Q: How does a small protein grip a surface where exposed aromatic and aliphatic side chains lie among charges of both signs?

A: It has to cover the greasy parts without stranding polar groups away from water or bringing like charges together. That is the problem at this site on a bacterial GCN5-related N-acetyltransferase. All structures and binding outcomes here are computed, not measured.

Q: The target sequence is: MAICLQPAQRQHLDELLFFVRAYHKYEGIQLSDEVRRDAVISLLGNSAFGRIFLIRLDAELIGYVAISFGFSIEFGGRDAFIDEIFISSEYRGSGYGREALALMKAEVARHDIKALHLEVARTNKRAQQLYRSLGFSEREKYFLMSTEIFGVKG

The starting 66-residue minibinder is: GRAVYADLLVRVDGGRIRILEGYATDENDNFVDYSDDEIRAIDVRAHPYTGTEVSPNLYLVRVRLR

Here is the predicted structure of the unmutated complex.
Amino acid sequence: MAICLQPAQRQHLDELLFFVRAYHKYEGIQLSDEVRRDAVISLLGNSAFGRIFLIRLDAELIGYVAISFGFSIEFGGRDAFIDEIFISSEYRGSGYGREALALMKAEVARHDIKALHLEVARTNKRAQQLYRSLGFSEREKYFLMSTEIFGVKG
Amino acid sequence: GRAVYADLLVRVDGGRIRILEGYATDENDNFVDYSDDEIRAIDVRAHPYTGTEVSPNLYLVRVRLR
């Protein structure tokens, strides 16, 4: 049985939105269905923003990973941020998330991406250990800080 | 809130339904807090449901719980 990443297309929207809803429920993320759908469609339709991949175990669809693209002078070029990653509950705890992440690292390397970033909960020691095994390390000097930007309509 | 729907990803093998992932919502599509065990205990055939095949033997199913 082998994990692969399949670039998501508009034809996969229904199953993709199911997984995105499941992830948002798990994470406590509050979005209306309209906003969620529009964001996913926007990401699918503009490869400069990022990529969404379906995660398959052989032929079976088990989850997704979404990345966004940026640029970092500090890292000397384009970088990417793992925005969302989700594996169906049936398949968790079997190492498939790790395999998907390893494949994602290989994928971004082929696209001249200089750094790959993610966030992980401070209390999630298992995920932290997994990410270290894949070459991620904490940037302990910094916090990630966010503020929402509310623009004019449109 | 009270669960009205469940959205489920199911595999069907020889008439057997296996719930792989899911979540419950109220009539306004707001999440209702069901555990994984509560989701997996849903008897799809005991409720009105609709489904769409998304790959061989794999379906997206919406079940009406109430």

Each mutant is built on the current lead and replaces it only if predicted to bind better. What happens to binding with the binder substitutions E21A and A24V?

A: It likely falls sharply. Both lie in strand 2. Binder E21 rests against target F18, A22, F86 and S88, hydrogen-bonds to the S89 backbone and forms a salt bridge with R92. Alanine keeps only the F18 and S88 contacts. Position 24 has no steady target contact either way, but its share of the loss cannot be separated.

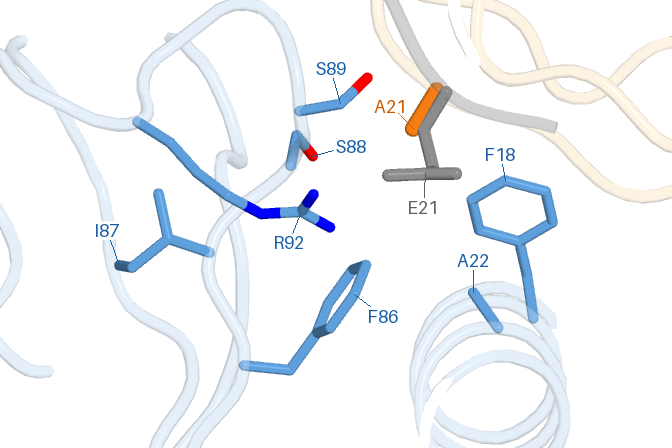
E21A near target F18, S89 and R92, with the old side chain gray, the new one orange and target residues blue. Here and below, any dashes link polar atoms that lie close in one sampled model; the description keeps to bonds found in a majority of the models.

Q: Does G51A loosen the binder's hold?

A: No, the predicted hold is about the same. Neither residue at this strand 3 position steadily touches the target. A hydrogen bond between binder Y34 and target K25 disappears at no evident cost.

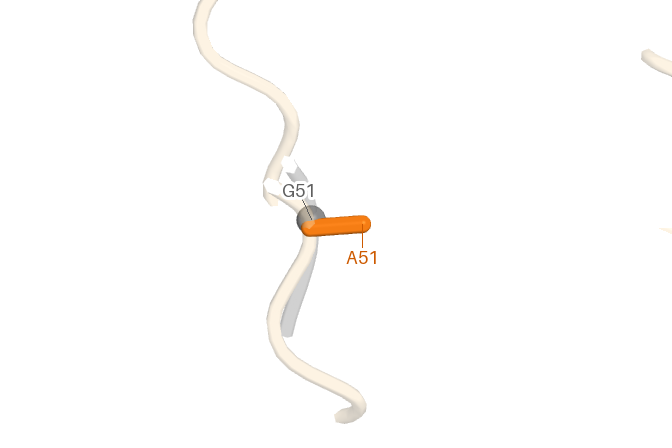
G51A, with no target residue close enough to be drawn.

Q: Do L8R and E21G make the association less stable?

A: Yes, it is predicted to be far less stable, with no reliable bound arrangement. Binder L8, in strand 1, only grazes target F18. Glycine removes the whole E21 side chain and tends to destabilize strands, though either substitution could contribute.

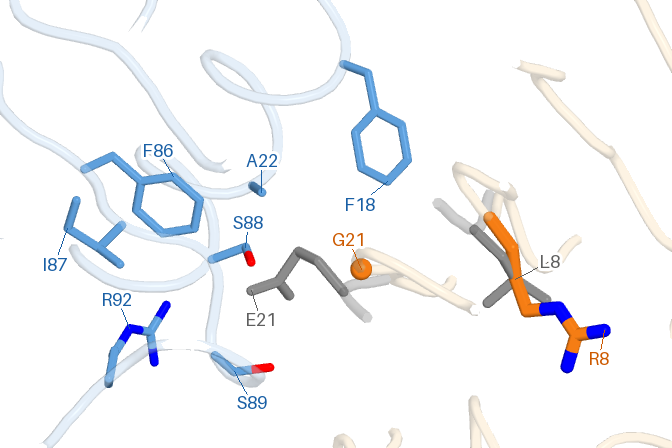
E21G and L8R, with target F18, F86, S89 and R92.

Q: Is E21D likely to harm binding?

A: Yes, it is likely harmful. Aspartate keeps the bonds to target S89 and R92 but, being one carbon shorter, loses contact with A22 and F86. Reach appears to matter as well as charge.

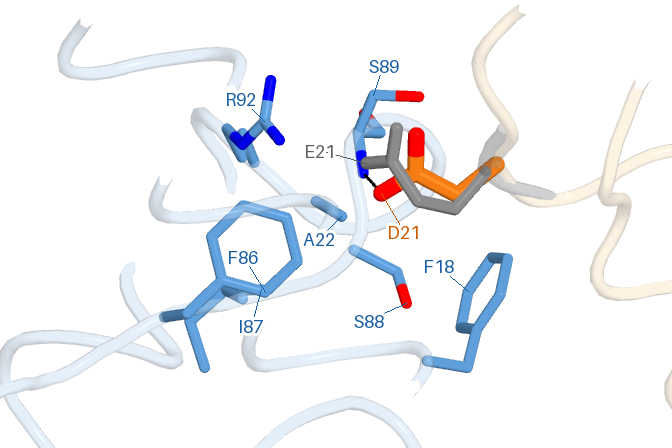
E21D among target A22, F86, S89 and R92.

Q: What happens to binding with E21L and F31D?

A: It likely drops steeply, and no convincing complex emerges. Leucine cannot make glutamate's polar bonds, while aspartate removes a loop ring that lies against target R21 and K25. Either loss could matter.

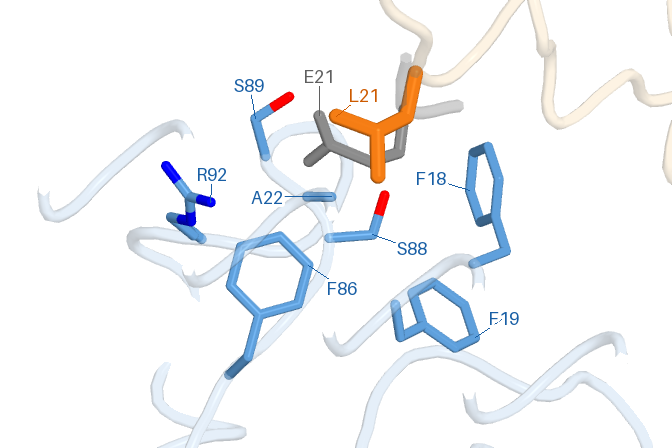
E21L beside target F18, F86 and R92.

Q: Does E21R weaken the hold?

A: Yes, the predicted hold is much weaker, and the binder has no dependable placement. A longer, positive side chain plausibly crowds the site and repels target R92, the former salt-bridge partner.

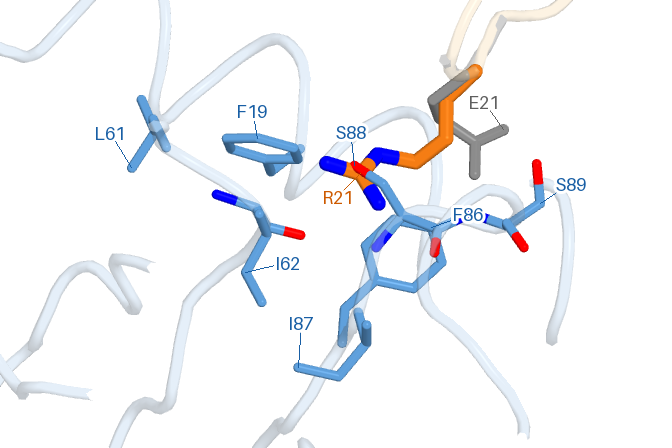
E21R overlaid on the current lead's pose, near target F86, S88 and S89.

Q: Does R40M destabilize the association?

A: No, modelled stability is about the same, so the starting design remains the current lead. Binder R40, in the helix, hydrogen-bonds to target S89 and pairs with E90. Methionine does neither, but new contacts elsewhere, including binder F31 with target H24 and R36, may compensate.

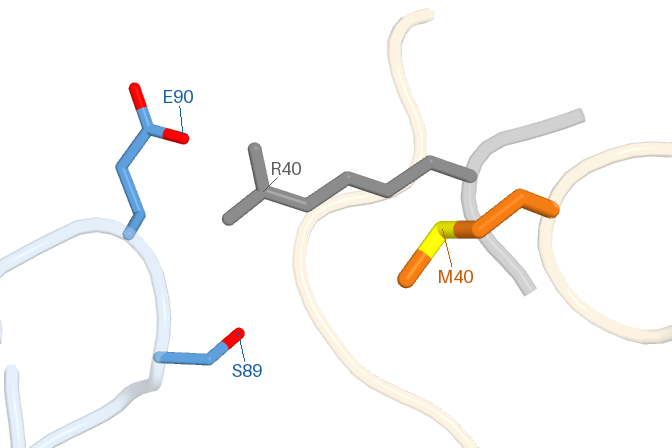
R40M beside target S89 and E90.

Q: Is D29I likely to be harmful?

A: No, it is likely beneficial, and this mutant becomes the current lead. The binder's loop aspartate sits near target D33, negative beside negative. Isoleucine instead nestles against target R21 and D33. Relieved repulsion and added packing are both plausible reasons.

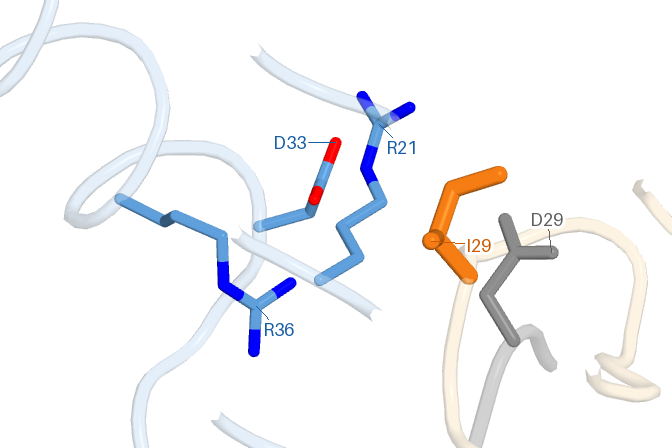
D29I with target R21, D33 and R36.

Q: What does L60N do to binding?

A: It likely reduces it greatly. Binder L60, in strand 4, lies against target D14, E15 and F18, whereas asparagine just brushes F18. The salt bridge from binder E21 to target R92 also goes. A polar amide seems a poor cover for this helix face.

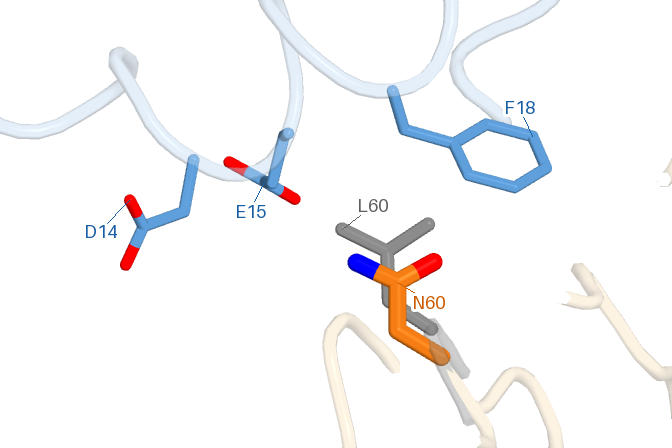
L60N facing target D14, E15 and F18.

Q: Does E21T reduce the binder's grip?

A: Yes, a large reduction is predicted. Threonine still touches target F18 but loses F86, S89 and R92. It is probably too short for those contacts, and it has no charge to offer arginine.

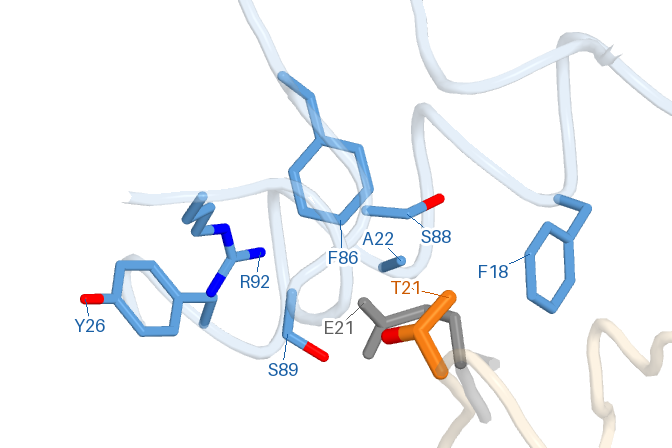
E21T among target F18, F86, S89 and R92.

Q: Do V54A and L58T make the complex less stable?

A: Yes, much less stable in the prediction, which settles on no clear binding position. Binder V54, in strand 3, contacts target E15, and binder L58, in strand 4, contacts target E60 and L61. Both substitutions trim nonpolar surface, which may explain their joint effect.

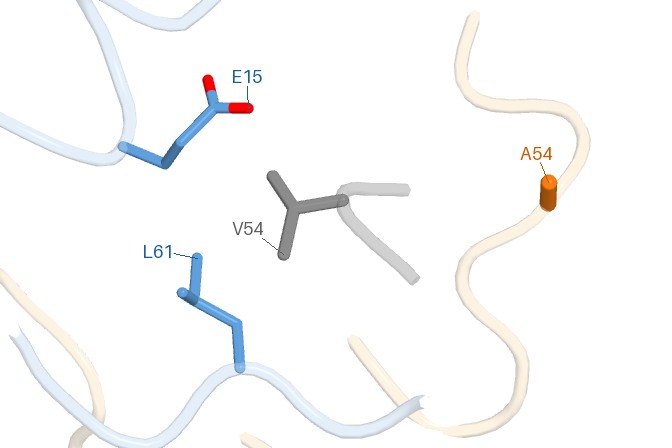
V54A superimposed on the current lead's pose, with target E15 and L61.

Q: Is R40L likely to hurt binding?

A: Yes, likely severely, with no trustworthy docked structure. Leucine cannot make arginine's bonds to target S89 and E90, but neither can the tolerated methionine, so those contacts don't explain it. Leucine's branching or the changed lead might.

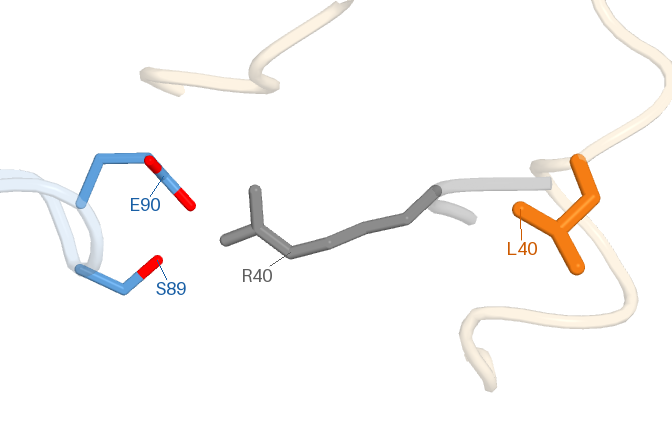
R40L laid onto the current lead's pose, beside target S89 and E90.

Q: What happens to binding with Y23F and L58Q?

A: It likely goes up, and both join D29I in the current lead. In strand 2, phenylalanine keeps tyrosine's contacts with target F18, R21 and A22, giving up K25. Glutamine still lies against target E60 and L61 and adds a hydrogen bond to the L61 backbone. Binder L20 also regains a backbone hydrogen bond with target E90. Adding bonds while preserving packing may be the benefit, but neither substitution can be credited alone.

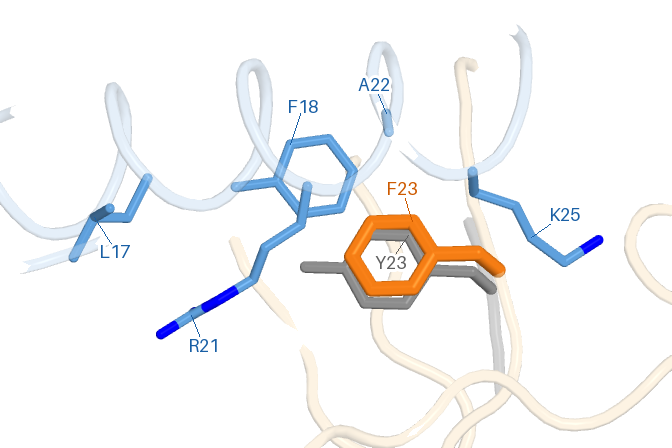
Y23F near target F18, R21, A22 and K25.

Q: Does N57T loosen the hold?

A: No, the expected hold barely changes, so it is not kept. This loop position gains a hydrogen bond to target E60, while binder L20 loses its bonds to target S89 and E90, and binder S55 its bond to target R56. The changes may offset one another.

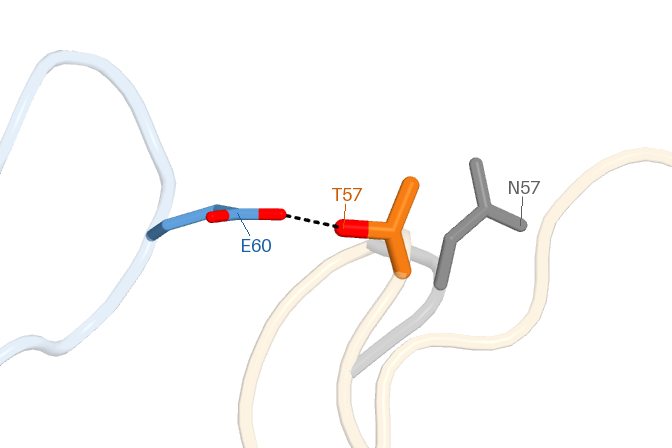
N57T beside target E60.

Q: Do L20N and F23W make the association less stable?

A: Yes, computed stability falls a long way. In strand 2, asparagine keeps leucine's backbone bonds and adds hydrogen bonds to target E60 and E90, while tryptophan reaches target K25. However, binder D7, R11 and R40 lose interactions with target F18, Y91 and E90, respectively. The local gains may come at the expense of the wider fit.

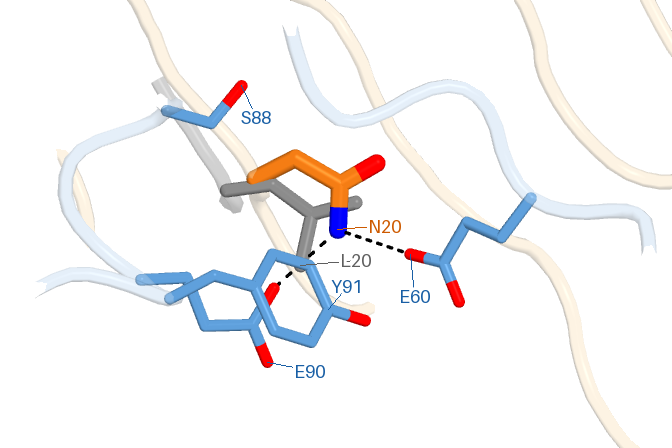
L20N with target E60, S88, E90 and Y91.

Q: Are E21M and L60W likely to be harmful?

A: Yes, likely very harmful, leaving no credible bound model. Methionine has length but no charge for target R92, and tryptophan may be too bulky against target D14, E15 and F18. Their effects cannot be separated.

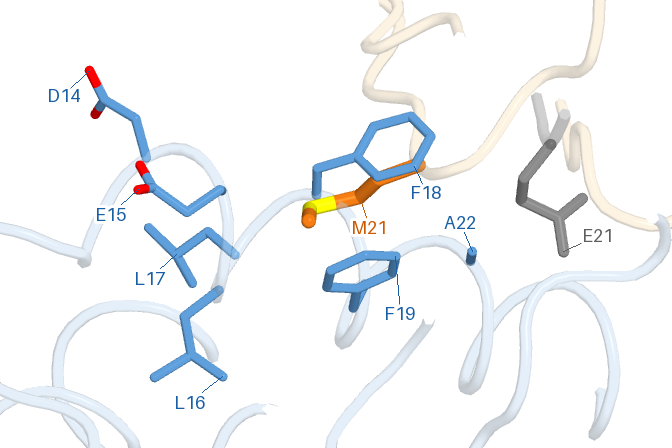
E21M overlaid on the current lead's pose, with target F18, F19 and A22.

Q: How does binding respond to I29G and V54I?

A: It likely stays put, and neither is carried forward. Glycine gives up the contacts with target R21 and D33, while binder I54 keeps target E15 but loses L61. Perhaps removing aspartate matters more at position 29 than adding isoleucine, although V54I or a new salt bridge from binder D7 to target R21 could mask a loss.

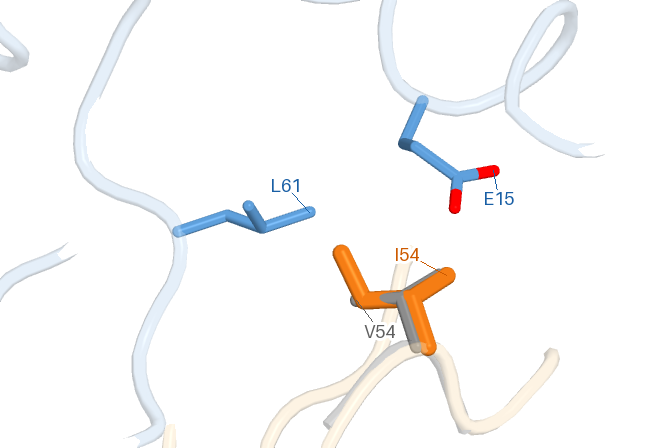
V54I near target E15 and L61.

Q: Does E21A alone reduce the hold?

A: Yes, the predicted hold is weaker. Alanine touches only target F18, losing the other packing and the bonds to S89 and R92. The drop is milder than with A24V included, but the leads differ, so valine's role remains uncertain.

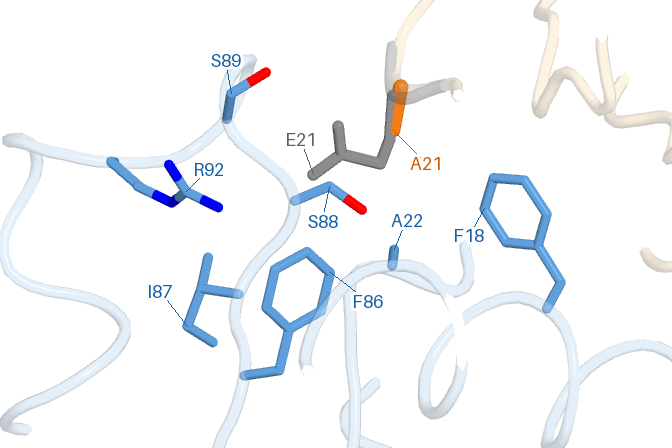
E21A among target F18, A22, S89 and R92.

Q: Does F23W alone destabilize the association?

A: Yes, it is predicted to be far less stable. Tryptophan keeps the ring's contacts and adds target K25, yet binder L20 loses its backbone bonds to target S89 and E90. The larger ring may shift strand 2 out of place, and it could account for the loss alongside L20N too.

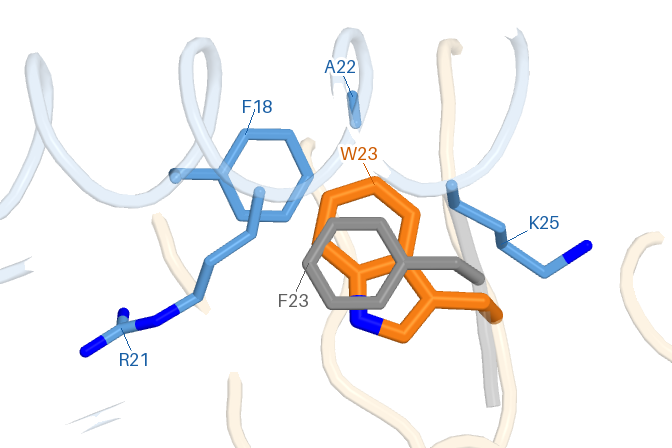
F23W facing target F18, R21, A22 and K25.

Q: Which design is best overall?

A: The one carrying D29I, Y23F and L58Q, which is predicted to bind far better than the start, with a confidently modelled interface.

Its sequence is: GRAVYADLLVRVDGGRIRILEGFATDENINFVDYSDDEIRAIDVRAHPYTGTEVSPNQYLVRVRLR

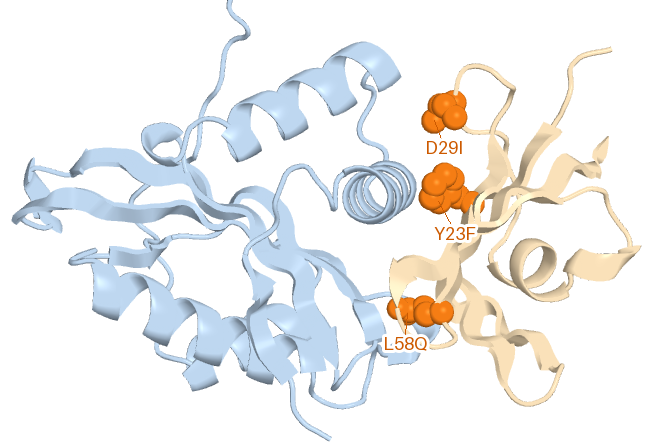
The whole final complex, with the target pale blue, the binder pale orange and the side chains that differ from the start as orange spheres.

Q: What does this target want from a binder?

A: The predictions favor glutamate at binder position 21, long enough to reach target F86 while bonding to S89 and R92. They favor nonpolar cover for target F18, supplied by binder L9, F23 and L60, though L9 is never varied. Around that core, the preferred design has the binder's L20 backbone bonded to target S89 and E90, binder V54 against target E15, and binder Q58 both touching and hydrogen-bonding to target L61. Binder position 29 does better uncharged, and position 40 accepts arginine or, in the starting design, methionine.

On the binder, the predictions disfavor every tested replacement of E21, even aspartate, along with tryptophan at 23, leucine at 40, asparagine at 60, and shrinking 54 and 58 together.